# A minibinder against a Thermomonas zinc-finger protein

The binder covers an exposed strand edge, the sheet face beside it and the nearby loops and helices of its target, a transcription factor zinc-finger domain-containing protein from Thermomonas. All structures and outcomes here come from comparing computed predictions, not from measurement.

Target sequence: MPNDATLPEALTCPKCQAQMRIQRYPENDAYRCEGCRGLWLPLMAHEQLEERAEQIDPEQYRGSSGPEPRTLMCPQCEFVPLIRMVDVEQPDLHFESCKECYGRYYDAGEFRQVSEDPSFLERLFGRD

Starting binder, 64 residues: QYEFEIVFKGNLIYVVLDSGSIKIFRFENGELELIEPTNPEDELDEDDLEFILRQAEYHHRRKQ

Structure prediction before any mutation:
Amino acid sequence: MPNDATLPEALTCPKCQAQMRIQRYPENDAYRCEGCRGLWLPLMAHEQLEERAEQIDPEQYRGSSGPEPRTLMCPQCEFVPLIRMVDVEQPDLHFESCKECYGRYYDAGEFRQVSEDPSFLERLFGRD
Amino acid sequence: QYEFEIVFKGNLIYVVLDSGSIKIFRFENGELELIEPTNPEDELDEDDLEFILRQAEYHHRRKQ
């Protein structure tokens, strides 16, 4: 029975190493970094919470900070690097996922932007 | 050090290995089909392929 009893109350942010605090929702939980405001979504949370993206991730996405590429480590699995993913239609958006626990990391505001209709970007591109 | 990165382009999936090699898959009908040659030394294991398949399924579901 997958449930919140196995999820820790806090995690260490894979990007800035500050504390991330759990935020509980009916469908799943999310972790918000108190330093860089990044978001860690445990197994299935990115699908289960996408309708709440505006509530969960109200930050404005300002792009990734710091040097790239960067190796981020999974905050739930010891010594497991995250797998970086990019969609060429949204090349400014980068997100990482753990191949062991399937959690996902997003920069602040990125989860909300990824959860919005991608066709909006296609309309902007087509107005050239 | 990364094991690999995933790049989505329509129904194509580019898996960029840390060796610099690239494997190209086509995602159709819920399945991955390898289009580019596999180097046995850099071959993805079953857990890697399951992860890639799961990410492809989610990516294409969102685009529907």

The binder's first strand pairs with the target's sheet, through backbone hydrogen bonds from binder I6 and F8 to target R84, V86 and V88. The binder's helix lies alongside, running from target K99 and Y102 toward target D87 and E89. Replacements always refer to the binder, and each variant is built on the running best, initially the starting design.

## The helix face and the paired strand

Logged Q1W, F51I and Y58K. Predicted affinity for the target: much worse. Binder F51 originally rests against target I83, S97, C98, K99 and Y102, and binder Y58 against target H46, E47 and R104, while binder Q1 has no steady partner. The variant cannot be placed reliably, so the loss of aromatic packing is only a plausible cause.

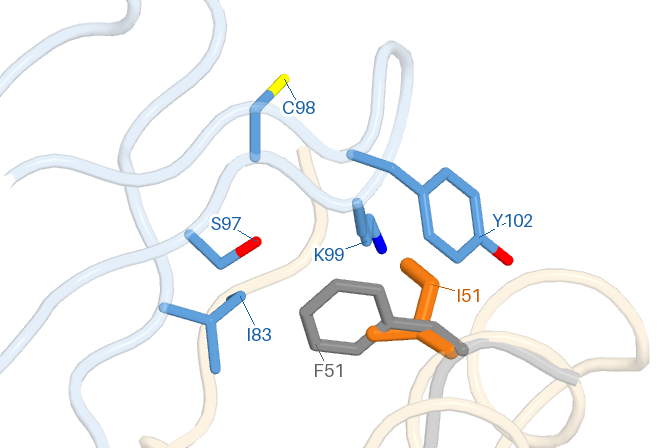
F51I overlaid on the earlier pose near target I83, K99 and Y102, with the old side chain gray, the new one orange and target residues blue. Each close-up shows one of several predicted models, with close polar atoms joined by dashes; only those that persist from model to model count as bonds in the text.

Assessed for binding, the Q1P, E3Y, R54V and H59Y variant is predicted to hold the target far less strongly than the running best. Beforehand, binder R54 lies against target Y102, binder H59 meets target D87, and binder E3 grazes target P81, I83 and K99. No dependable pose emerges to show which change matters.

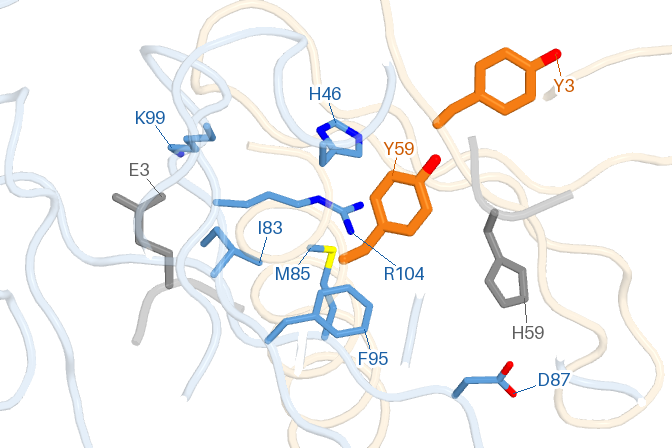
E3Y and H59Y overlaid on the earlier pose, with target I83, D87, F95 and K99.

The Y2F, F8N, E50Y and R62T variant should bind much less tightly than the running best. Binder F8 sits in the paired strand against target D87, and binder R62 hydrogen-bonds to the backbone of target V114. The new contacts are uncertain, but asparagine favors strands less than phenylalanine does and may unsettle the pairing.

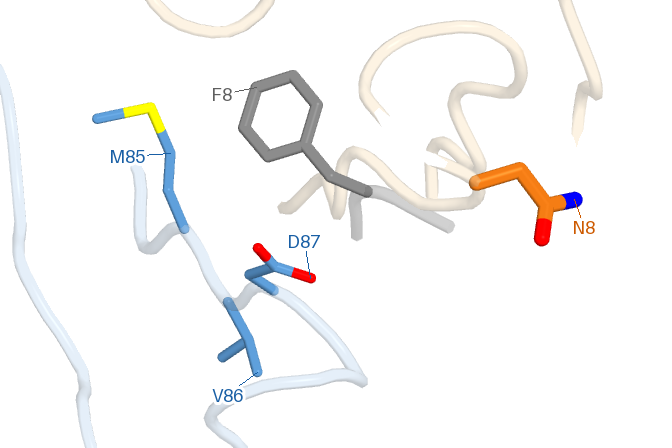
F8N overlaid on the earlier pose beside target M85, V86 and D87.

Logged Y2L, F4V and F8V. Predicted affinity: sharply reduced. The rings of binder F4 and F8, which cover target I83 and D87 respectively, are gone, and the binder finds no reliable placement. Valine suits strands well, which suggests that this strand needs side-chain bulk as well as the ability to pair.

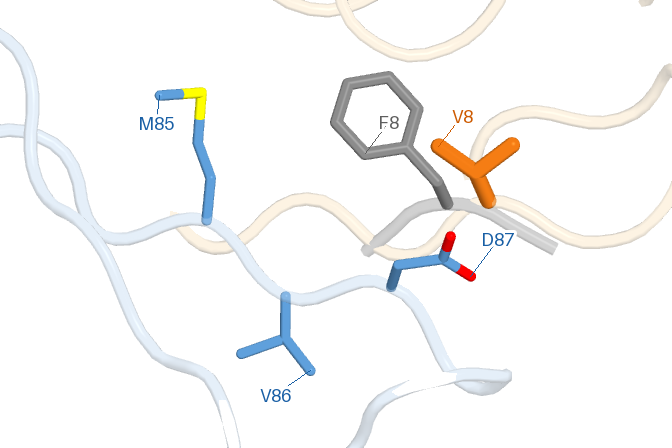
F8V overlaid on the earlier pose beside target M85, V86 and D87.

## Around target D87 and E89

For the E50M and K63R variant, binding is modelled as about as strong as that of the running best. Binder R63 preserves the lysine's salt bridges to target D87 and E89, as one positive side chain often can for another. Binder M50, like the glutamate before it, only brushes target Y102. Neither replacement is kept.

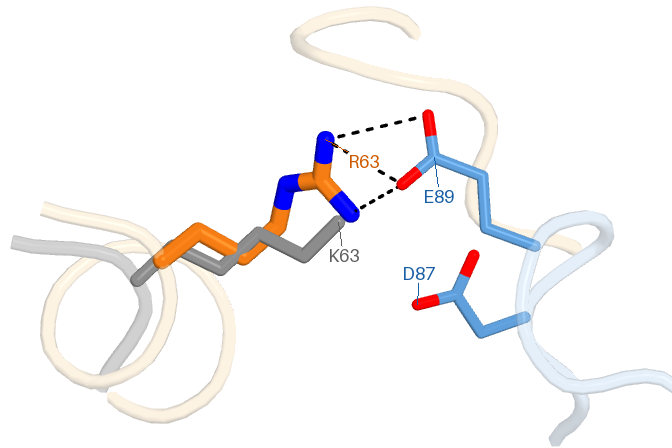
K63R with target D87 and E89.

The F51H and K63E variant should bind far less tightly than the running best. Histidine puts a smaller, more polar ring where binder F51 meets target I83 and Y102, and glutamate puts a negative charge where binder K63 meets target D87 and E89. Either could be costly, and no trustworthy pose is available to distinguish them.

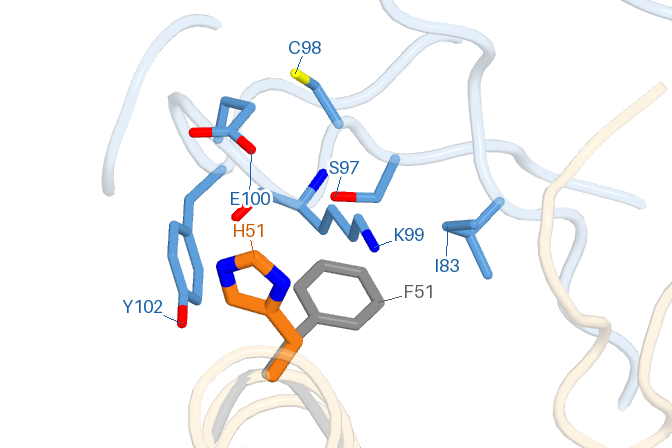
F51H overlaid on the earlier pose among target I83, S97, C98, K99 and Y102.

Logged Y2D, F4Y and H59Y. Predicted affinity: roughly maintained, so the starting design stays. Binder Y4 still covers target I83, consistent with either ring serving there, and binder D2 just reaches target K99. Binder Y59 adds a hydrogen bond to target D87, while binder F8 loses its packing on that residue, perhaps an even trade.

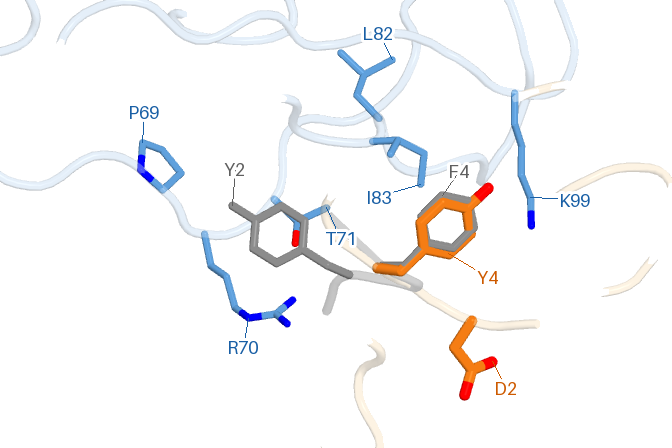
F4Y and Y2D with target T71, L82, I83 and K99.

## The helix flank, from target Y102 to V114

Binding of the E5F, E50Y and R62N variant is computed to be about equal to that of the running best, which stays. Binder F5 keeps the contact with target R84, and binder Y50 settles more fully against target Y102. Binder N62 gives up target V114, and binder K63 loses its bridge to target D87. New links from binder H59 to target D87 and binder R61 to target E50 may compensate.

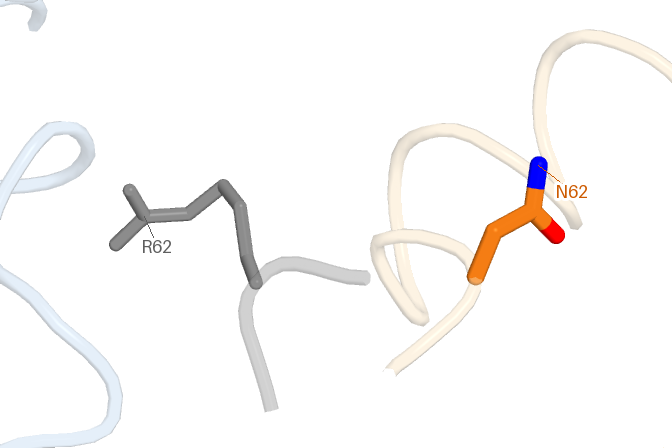
R62N with the old binder overlaid on the new pose and no target residue near enough to draw.

The Y2H, E50F and Y58S variant should bind about as well as the running best, and is not carried forward. Binder S58 exchanges the tyrosine's broad packing and its hydrogen bond to target E50 for a hydrogen bond to target H46. Meanwhile binder F50 rests on target Y102 and binder H59 bonds to target D87. The ring at binder position 58 thus appears dispensable, at least in this company.

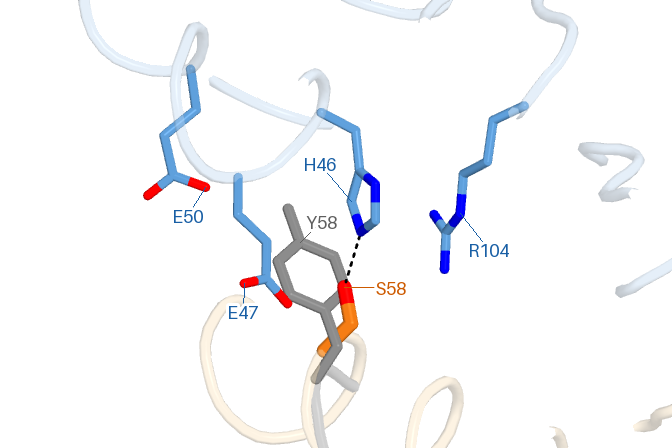
Y58S with target H46, E47, E50 and R104.

Logged Y2W, D48Q, E50V and R62Y. Predicted affinity: greatly worsened. Binder D48 loses the charge behind its salt bridge to target K99, and tyrosine replaces the arginine that reaches target V114. The resulting pose is unreliable. Since the earlier R62N variant tolerates losing that arginine, the missing bridge or the added aromatic bulk may matter more.

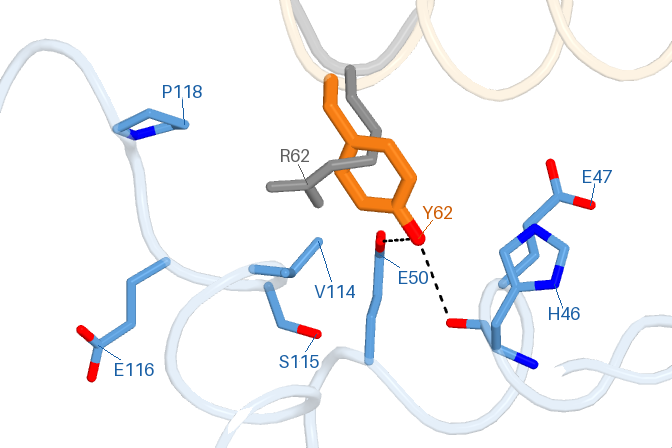
R62Y with target H46, E47, E50 and V114.

## The N-terminal loop and the patch around target I83

Assessed for binding, the Y2N, E3N and F25Y variant is predicted to hold the target more strongly, and it becomes the running best. Binder N3 now nestles against target P81, which the glutamate only grazes, and binder N2 lightly touches target K99. Binder H59 gains a hydrogen bond to target D87, while binder position 25 has no steady contact before or after. A better-seated loop is a reasonable inference, though no replacement is isolated.

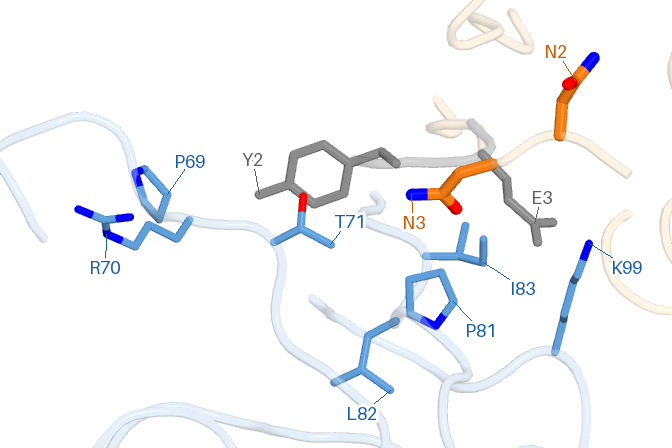
E3N and Y2N with target P81, I83 and K99.

The N3R and I6V variant should bind much less tightly than the running best. Binder R3 leaves target P81 to hydrogen-bond with target T71. Binder V6 keeps the backbone pairing and the contact with target M85 but no longer reaches target I83, and binder V7 loses target V86. Binder F8 and F51 both gain contact with target M85, apparently too little to make up for the lost packing.

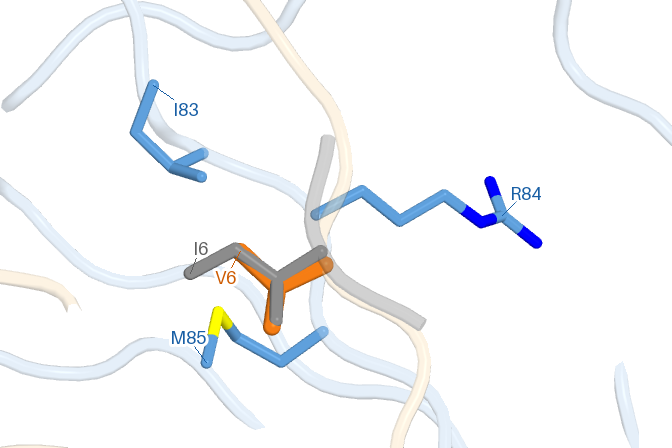
I6V with target I83, R84 and M85.

Logged E5W and F51D. Predicted affinity: far lower, with no dependable pose. Binder position 5, beside target R84, has already accepted phenylalanine, so suspicion falls more on F51D. Aspartate removes the ring from the patch around target I83 and Y102 and brings a charge that is costly to bury.

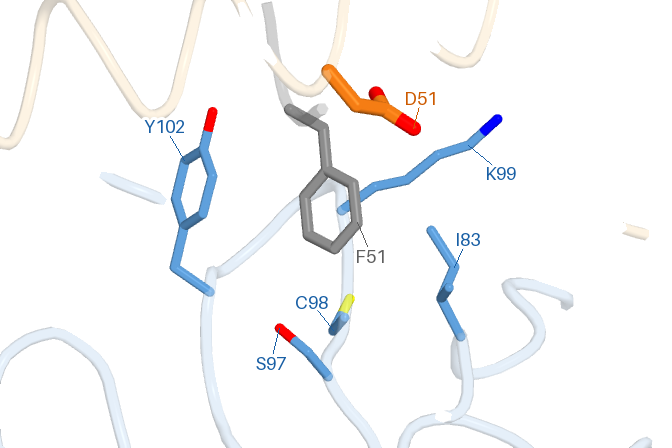
F51D among target I83, S97, C98, K99 and Y102.

## The middle of the helix and the interface rim

For the R54I and H59N variant, modelled binding is stronger than that of the running best, and both replacements are carried forward. Binder I54 keeps the contact with target Y102, offering the ring a compact hydrophobic partner. The smaller binder N59 retains the hydrogen bond to target D87 without the histidine's packing. Binder K63 now lies against target D87 and binder R62 against target F95, so the helix end may fit more closely.

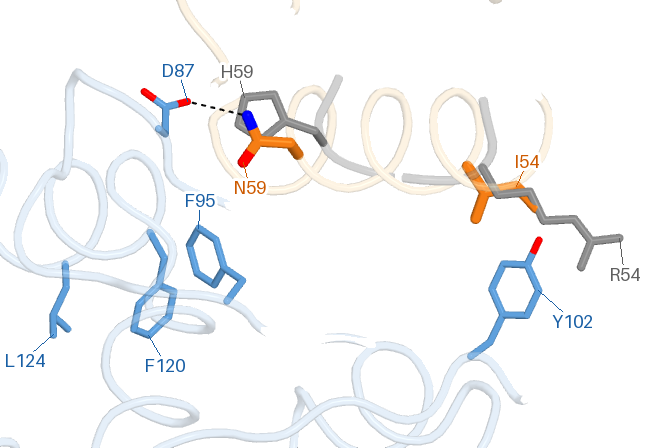
H59N and R54I with target D87, F95 and Y102.

The N2D, K9D, D47S and E50R variant should bind about as well as the running best, which is retained. Binder position 9 rests on target V88 with either charge, suggesting that charge matters little there. Binder D2 loses the backbone hydrogen bond that N2 now makes to target K99. Binder S47 drops a glancing contact with target Y102, and binder position 50 still only skims that ring.

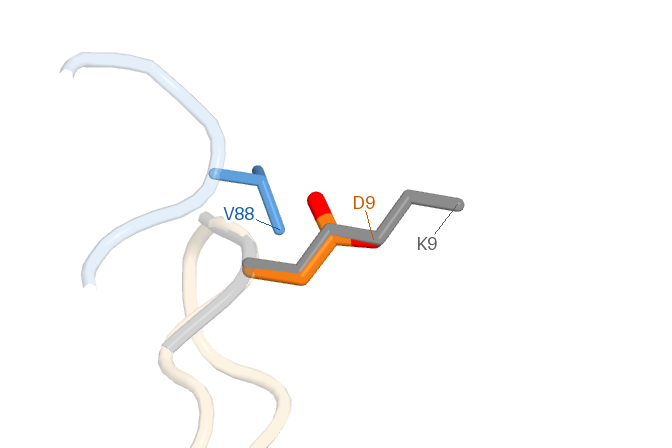
K9D beside target V88.

Logged Q1P, V16T, P37E and E50R. Predicted affinity: improved, and all are kept. Binder P1 makes a backbone hydrogen bond to target K99, where the glutamine has no steady contact. Binder R50 remains marginal at target Y102, and binder F8 loses a contact with target M85. The new bond may help, but binder positions 16 and 37 have no steady target partners, so contacts cannot explain any part they play.

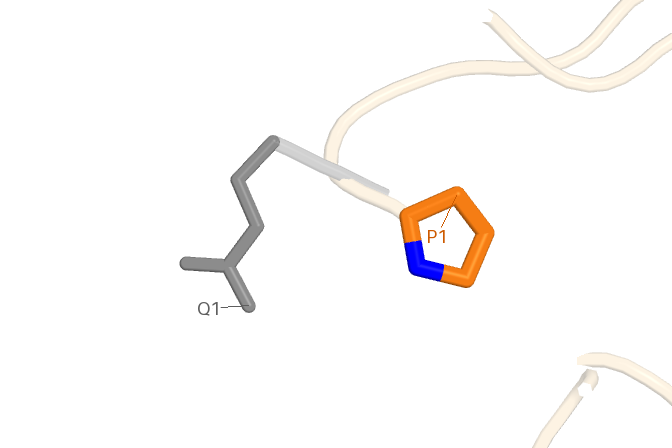
Q1P with the old binder overlaid on the new pose and no target residue near enough to draw.

Binding of the F4L, V7Y, R50E and R62Y variant is predicted to be far weaker than that of the running best. Binder L4 keeps target I83 but loses target K99. Binder Y62 only grazes target E47 and E50, whereas the arginine now bonds to target Q90 and lies on target F95. Links from binder P1, E5 and F8 to target K99, R84 and D87, respectively, are also lost, while binder position 50 stays marginal. These losses seem to outweigh new packing by binder Y7 on target V88 and by binder F8 and F51 on target M85.

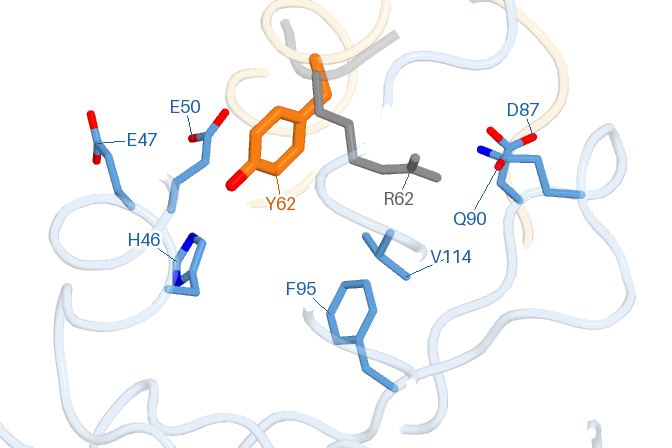
R62Y with target E47, E50, Q90 and F95.

## The whole interface

The best design carries Q1P, Y2N, E3N, V16T, F25Y, P37E, E50R, R54I and H59N. Its interface is modelled with confidence, and it is predicted to bind far better than the starting design.

Final sequence: PNNFEIVFKGNLIYVTLDSGSIKIYRFENGELELIEETNPEDELDEDDLRFILIQAEYNHRRKQ

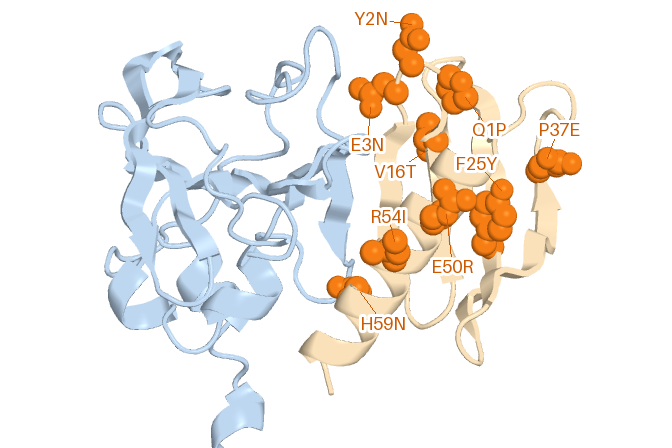
The final complex, with the target pale blue, the binder pale orange and side chains that differ from the start as orange spheres.

The predictions favor a binder strand paired with target R84 to V88, carrying an aromatic ring at position 4, isoleucine at 6 and phenylalanine at 8. On the binder helix, they favor F51 over target I83 and Y102, with a hydrophobic I54 beside it. Polar contacts frame this core: binder D48 at target K99, binder Q55 at target R104, binder N59 at target D87, and lysine or arginine at binder position 63 for target D87 and E89. At the rim, the favored design has a Pro-Asn-Asn start near target P81 and K99, while binder positions 2, 9 and 50 accept varied side chains.

The replacements to avoid are smaller or polar residues at binder positions 8 and 51, loss of the ring at 4, a shorter side chain at 6, tyrosine at 62, and loss or reversal of the charges at 48 and 63. Each appears only in variants predicted to bind far worse, but always alongside other replacements, so its individual cost remains an inference.